The surface this minibinder covers runs along the helices of its target and out to the C-terminal tail, mixing exposed hydrophobic side chains with charged and polar ones. The target is V-type ATP synthase subunit H from an unclassified Candidatus Bathyarchaeota archaeon, possibly just one domain of it.

Target sequence: MSKEIEELMKIVEQEKVAETTIEQARRNAEETIKTAKEKANKTIMEAKSVDSKKSQHEINKESEEKKRRLQEEHKRKLDSLNKCVETNLEQAVKKIIENVMKVTI

The starting binder, 89 residues forming two helices: SKEIKKLKIQIKNLQKAIDFSQDKLDEKQEAYDDVEEMLEDDPDDEELKLMVELNKIWMKNIKKAIKEFKKLKKKIKKELKKAIKKESS

Predicted starting complex, target first:
Amino acid sequence: MSKEIEELMKIVEQEKVAETTIEQARRNAEETIKTAKEKANKTIMEAKSVDSKKSQHEINKESEEKKRRLQEEHKRKLDSLNKCVETNLEQAVKKIIENVMKVTI
Amino acid sequence: SKEIKKLKIQIKNLQKAIDFSQDKLDEKQEAYDDVEEMLEDDPDDEELKLMVELNKIWMKNIKKAIKEFKKLKKKIKKELKKAIKKESS
């Protein structure tokens, strides 16, 4: 296997590590949202057992606002990860091109 | 000649990078299509929405990489034709 192909495979392996890191961050964000949903649902169920319509409306409003904040945070984290992917892949392409051009016979 | 041999190797290595990138693009396209189908069944699933966006970003950047590799390959093919013609003169 030529040296250039070895460098390409190394760069692809670094890309796999970056992809795994992004997927792990995605799973962490998903778990945070799931936990927030479960807590919000528990709060709503508890309010129903003690219930007035005004109190239920206020609890639903708080739950929806918390959900909105978590979704907004999730979007910002996704945007940050997306930028990281774009930068890392751009750098990998530059490195591959450099290695291709450095052929020694 | 050494220059002609070097240019041929560069073209071969660029073609390998293109082929590998195309295989990765096909893999991401299939993952995207699968997640889009799942999202149709469960449109409010935030995990599926995230997976769609991540696959889109990977596909966009892999397509850009393929385009850059193909552009360089075309440039080196022109240099190869020039080098062969010069040696034949």

Structures and outcomes here are all computed, not measured, with each effect obtained by comparing how a model rates the predicted interfaces. Every mutation is in the binder, and each variant is judged against the baseline, the best design up to that point.

Variant 1 is Lys5Ile + Asn61His + Leu72Val. In the starting design, Lys5 on helix 1 rests against target Ile105, while on helix 2 Asn61 meets target Glu86 and Leu89, and Leu72 meets target Ile97 and Met101. The result is a large predicted gain, and this becomes the baseline. Ile5 keeps its partner, now with a fully hydrophobic side chain, and Val72 retains only target Ile97. His61 hydrogen bonds to target Asn82 and lies against Val85 and Glu86. A ring that can both pack and hydrogen bond plausibly suits that mixed patch, though the three mutations share the credit.

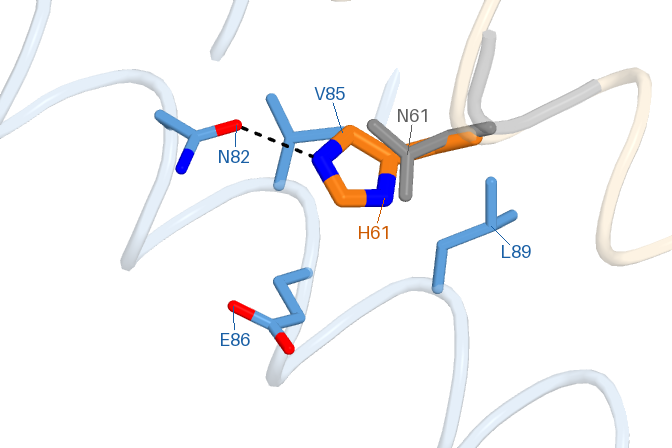
Asn61His near target Asn82, Val85, Glu86 and Leu89, with the old binder laid onto the new pose, the old side chain gray, the new one orange and target residues blue. Dashes in these pictures mark polar contacts in a single prediction; only those that persist from model to model count as bonds in the text.

Variant 2 combines Lys6His + Glu46Lys + Phe69Trp. Lys6 contacts target Val103 and Ile105, Glu46 touches target Lys67 and hydrogen bonds to Gln71, and Phe69 covers target Val93, Ile96 and Ile97. The calculation strongly disfavors it. No reliable pose emerges, so there are no new contacts to read. Lys46 might be repelled by target Lys67, and tryptophan might be too bulky at 69.

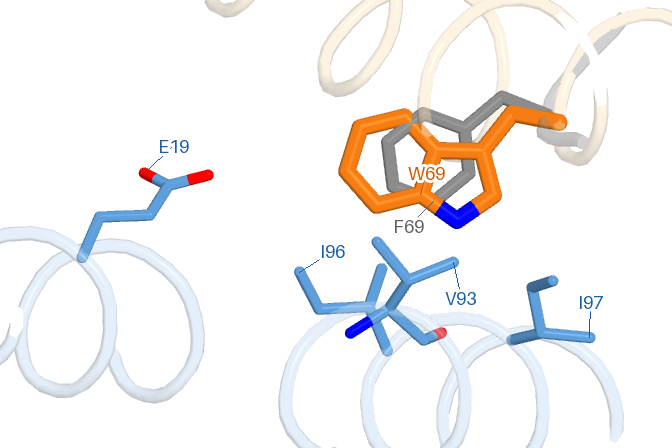
Phe69Trp laid onto the earlier design's pose, with target Glu19, Val93, Ile96 and Ile97.

Variant 3 is Asp45Lys + Ile57Glu. Asp45, in the loop between the helices, has no consistent partner, whereas Ile57 sits against target Leu78 and Asn82. Predicted binding is much weaker, and the model cannot place the binder with confidence. Pressing a carboxylate against a leucine is a likely cost, although the charge reversal in the loop may contribute.

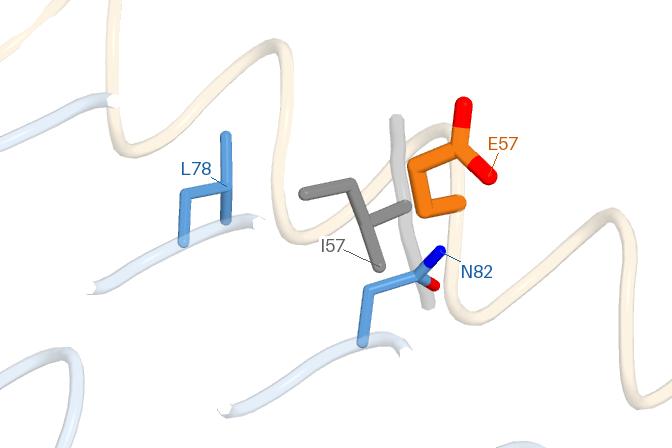
Ile57Glu beside target Leu78 and Asn82.

In variant 4, Lys16Ile + Asp45Glu, neither original residue makes steady contact with the target. The ranking is essentially unchanged, so the baseline stays. The pose shifts, with Ile16 reaching target Glu15 and Glu45 reaching target Ala40. Both pair a charged side chain with a nonpolar one, which may be why they add little.

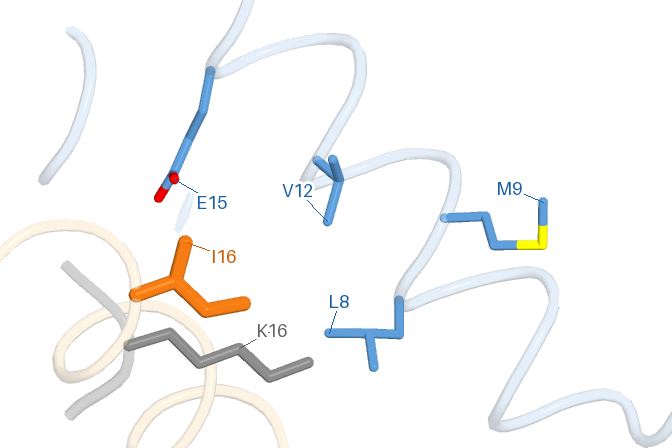
Lys16Ile with target Leu8, Met9, Val12 and Glu15.

Variant 5, Leu50Phe + Ile76Tyr, changes two well-separated sites on helix 2. Leu50 contacts target His74 and Leu78, and Ile76 contacts target Met101. It ranks higher and becomes the baseline. In a shifted pose, Phe50 keeps both partners and adds target Lys77, while Tyr76 only grazes target Val100 and Met101. Binder Gln10 now hydrogen bonds to the backbone of target Val100. The broad ring at 50 probably fills its site better, but it is not tested alone.

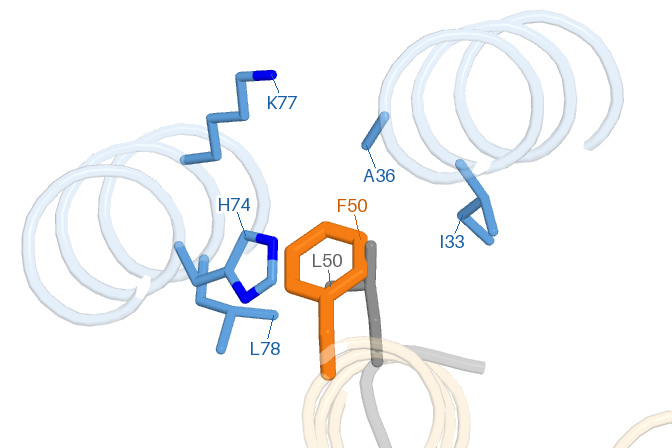
Leu50Phe among target Ile33, Ala36, His74, Lys77 and Leu78.

Variant 6 is Phe50Met + Phe69Ser, replacing the ring against target His74, Lys77 and Leu78 and the ring against target Val93, Ile96 and Ile97. A large predicted loss follows, with no dependable pose. Serine offers almost nothing to a hydrophobic patch and methionine lacks a flat face, so two packing sites may be weakened at once.

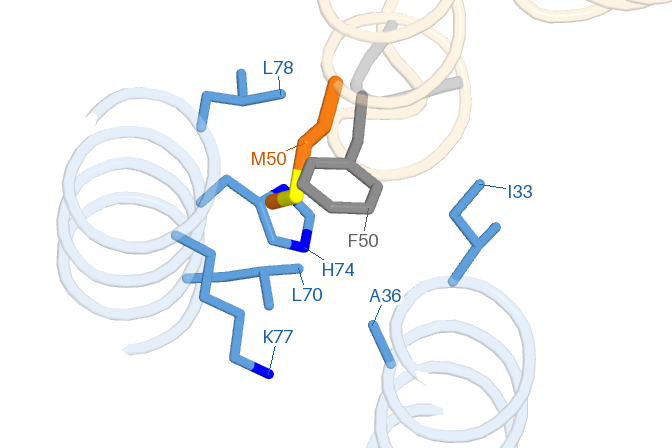
Phe50Met laid onto the earlier design's pose, with target Ile33, His74, Lys77 and Leu78.

Variant 7 pairs Phe20Trp + Glu46Tyr. Phe20 has no steady partner in this baseline, while Glu46 lies against target Leu70, forms a salt bridge with Lys67 and hydrogen bonds to Gln71. The pair is predicted to be harmful. Trp20 finds no partner either, and Tyr46 merely leans on target Gln71. Losing the polar interactions at 46 is the likelier cause.

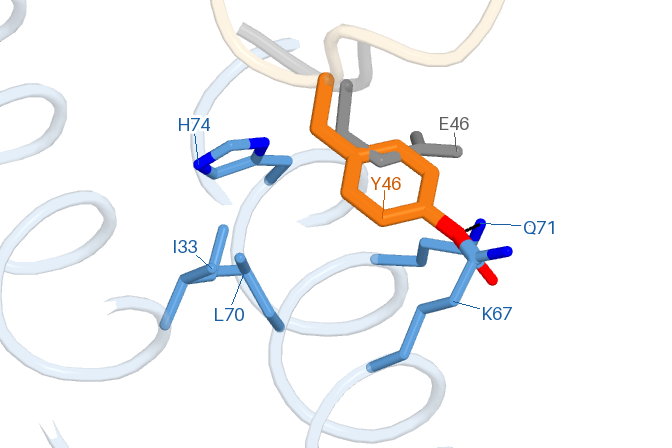
Glu46Tyr near target Lys67, Leu70 and Gln71, with the old binder laid onto the new pose.

Variant 8 is Asn13Met + Phe69Leu. Asn13 only brushes target Val100 and Val103, and Phe69 is the ring on the patch around target Val93. The calculation favors this one, making it the baseline. Met13 nestles among target Ile11, Asn99, Val100 and Val103, Leu69 keeps just Val93, and binder Ala17 now meets target Ile96. A long, flexible nonpolar side chain seems to suit the site at 13 better than a short amide. Whether Leu69 helps or is simply tolerated remains open.

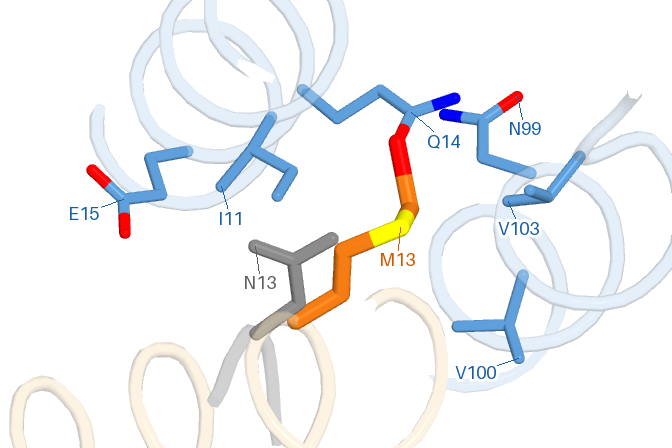
Asn13Met with target Ile11, Asn99, Val100 and Val103.

Variant 9 brings Lys28His + Leu54Ala + Glu68Lys. Lys28 lies against target Arg26, Leu54 against target Ile33 and Leu81, and Glu68 against target Val93. Together they are predicted to be harmless, but none is kept. His28 loses contact, Ala54 scarcely reaches target Leu78 and Leu81, and Lys68 spans target Val93 and Ile97. Binder Ile57 picks up target Leu81, perhaps making up for the smaller residue at 54. The salt bridge from binder Lys64 to target Glu86 also disappears.

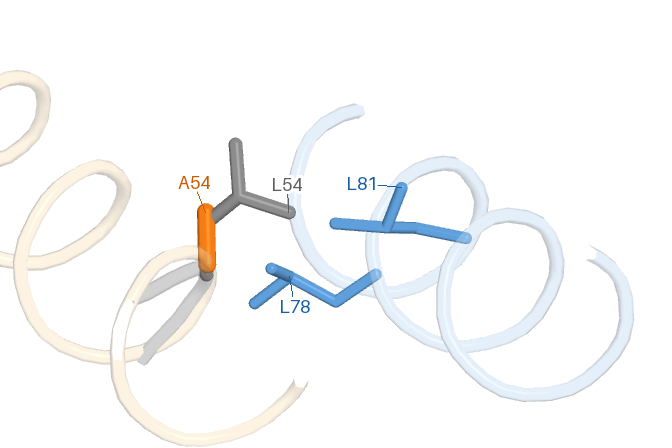
Leu54Ala near target Leu78 and Leu81, with the old binder laid onto the new pose.

Variant 10, Lys24Ala + Leu54Ala, trims a lysine that skims target Glu23 along with the leucine on target Ile33 and Leu81. Predicted binding holds level. Ala24 has no steady partner, Ala54 makes only glancing contact, and binder Ile57 trades target Val85 for Leu81, again possibly compensating.

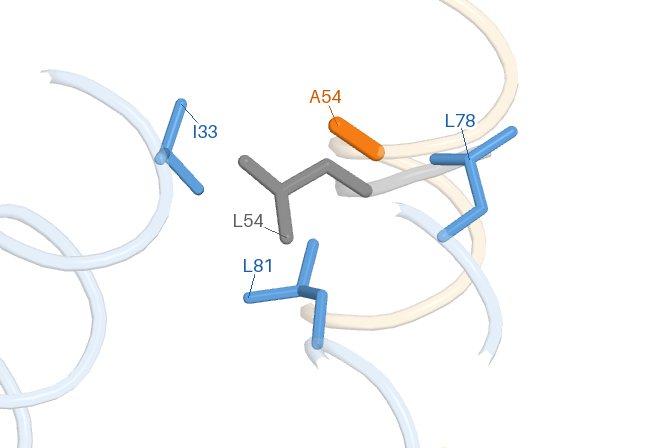
Leu54Ala with target Ile33, Leu78 and Leu81.

Variant 11 is Asp26Asn + Leu54Ala, the same truncation beside target Ile33 and Leu81 plus a change at an aspartate with no regular partner. It ranks alongside the baseline. Asn26 stays out of the interface, and binder Ile57 makes the same trade. Across three combinations, then, the bulk of Leu54 looks dispensable.

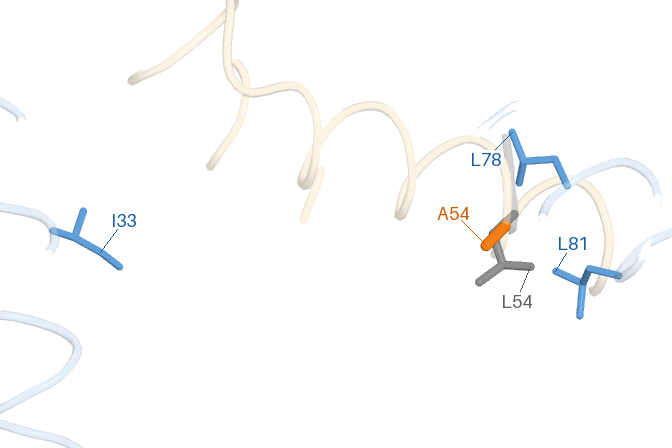
Leu54Ala, here paired with Asp26Asn, beside target Ile33, Leu78 and Leu81.

Variant 12 is Lys28His + Glu68Lys, at the positions touching target Arg26 and Val93 respectively. The calculation shows no real preference. His28 hardly touches that arginine, and Lys68 adds target Ile97. Both glutamate and lysine can pack through their methylene groups, which may explain why the charge at 68 matters little. Binder Glu46 loses its salt bridge to target Lys67 without evident cost, so that bridge may not be all the glutamate offers.

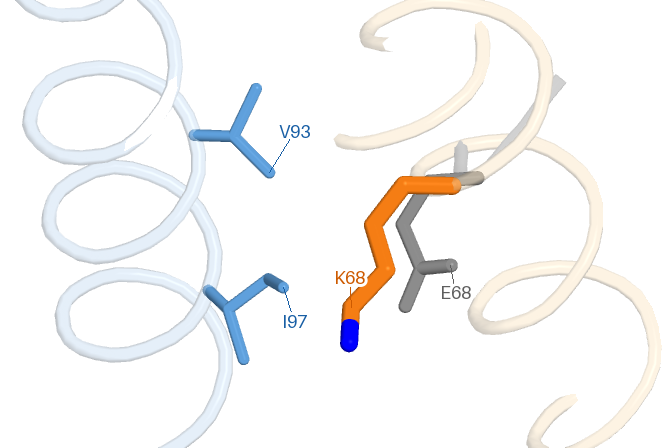
Glu68Lys next to target Val93 and Ile97.

Variant 13 introduces Glu53Pro + Lys64Phe in helix 2, where Glu53 rests on target Leu78 and Lys64 forms a salt bridge with target Glu86. It ranks lower. Pro53 still touches the leucine, but Phe64 finds no lasting partner, and binder Glu68 loses target Val93. Since variant 9 gives up the same salt bridge harmlessly, proline is a reasonable suspect: it lacks the backbone NH that a helix needs.

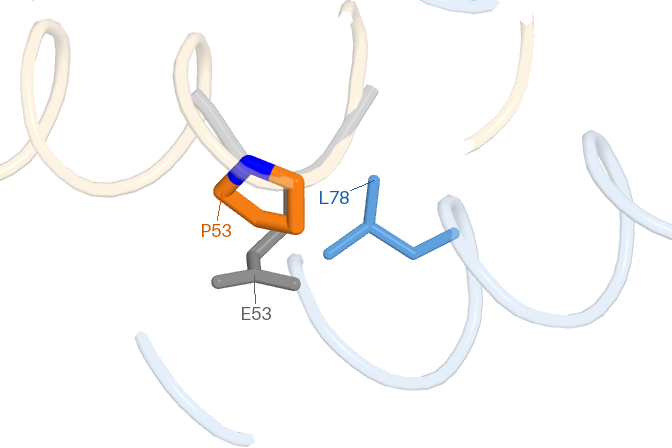
Glu53Pro beside target Leu78.

Variant 14, Lys28His + Asp44Glu, alters the lysine on target Arg26 and a loop aspartate with no steady contact. There is neither a predicted gain nor a loss. His28 disengages, and the longer Glu44 forms a salt bridge with target Lys67. Exposed ion pairs compete with water, so this one may be worth little.

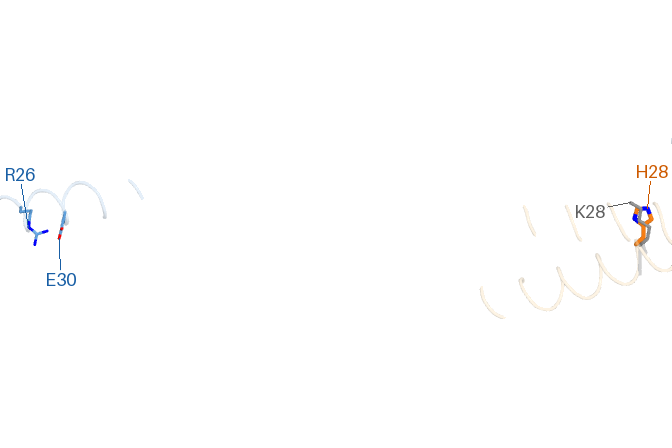
Lys28His near target Arg26 and Glu30.

Variant 15 is Lys6Leu + Glu46Lys + Glu47Tyr. Lys6 lies on target Val103 and Ile105, Glu46 engages target Lys67, Leu70 and Gln71, and Glu47 touches target Lys37. This set is heavily disfavored by the calculation. The pose shifts, and although Leu6 keeps both partners, Lys46 only grazes target Lys67 and Gln71, and Tyr47 has no steady contact. Binder Ile57 also loses target Leu78. Removing two acids near target lysines and adding a positive charge probably unsettles this end of the interface.

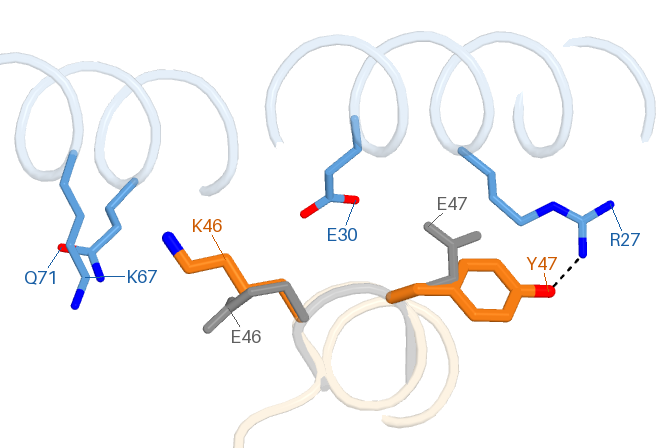
Glu46Lys + Glu47Tyr with target Arg27, Glu30, Lys67 and Gln71, the old binder laid onto the new pose.

Variant 16 joins Lys24Ala + Lys28His, replacing lysines that skim target Glu23 and lie against target Arg26, respectively. Predicted binding is about the same. Ala24 now contacts that arginine while His28 just brushes it, and binder Lys16 gains a salt bridge to target Glu19. This polar stretch seems to accept several arrangements equally well.

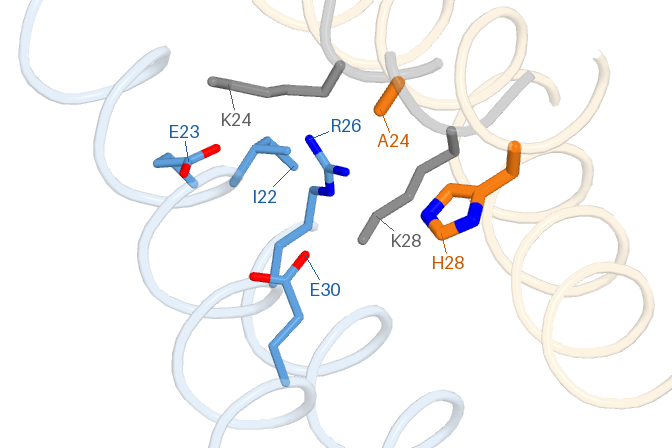
Lys24Ala + Lys28His with target Ile22, Glu23, Arg26 and Glu30.

Variant 17 is Glu3Asp + Glu68Tyr + Tyr76Phe. Glu3 has no steady partner, Glu68 touches target Val93, and Tyr76 touches target Val100. The calculation treats it as neutral. Asp3 remains unengaged, Tyr68 adds target Ile97 and Phe76 adds target Met101, but binder Val72 loses Ile97. The packing may be redistributed more than improved.

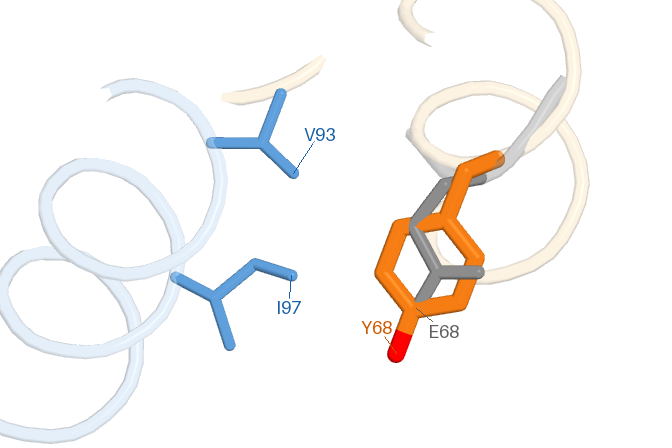
Glu68Tyr against target Val93 and Ile97.

The best design overall is variant 8, carrying Lys5Ile + Asn13Met + Leu50Phe + Asn61His + Phe69Leu + Leu72Val + Ile76Tyr. It ranks far higher than the start, and its interface is predicted with confidence.

Its sequence: SKEIIKLKIQIKMLQKAIDFSQDKLDEKQEAYDDVEEMLEDDPDDEELKFMVELNKIWMKHIKKAIKELKKVKKKYKKELKKAIKKESS

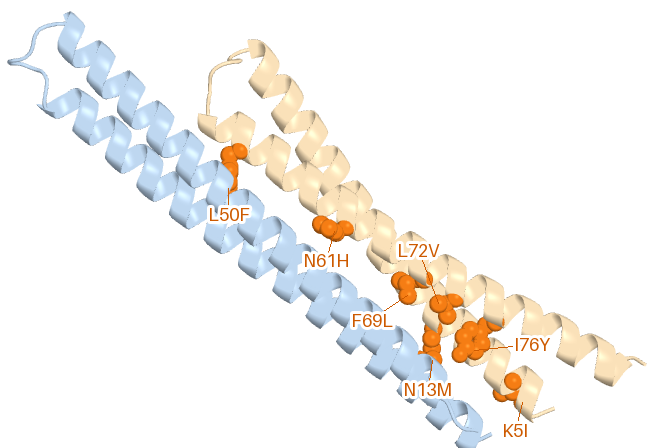
The final complex, with the target pale blue, the binder pale orange and side chains that differ from the start as orange spheres.

For this target, the predictions favor nonpolar packing along both binder helices, with a few well-placed polar groups, though no mutation was tested singly. On helix 1 that means Ile5 against target Ile105, a long hydrophobic residue at 13 reaching target Ile11, Val100 and Val103, and Gln10 bonding to the target backbone. On helix 2 it means an aromatic ring at 50 against target His74, Lys77 and Leu78, a hydrophobic residue at 57, and histidine at 61 beside target Asn82. Leucine at 69, valine at 72 and a ring at 76 cover target Val93, Ile97 and Val100, and glutamate is preferred at 46, facing target Lys67 and Gln71.

Binder positions 24, 28, 54 and 68 look tolerant, and extra contacts at the edges bring no predicted benefit. The changes to avoid, judging by the combinations that rank lower, are lysine or tyrosine at 46, an acid at 57, serine or tryptophan at 69, and proline within helix 2.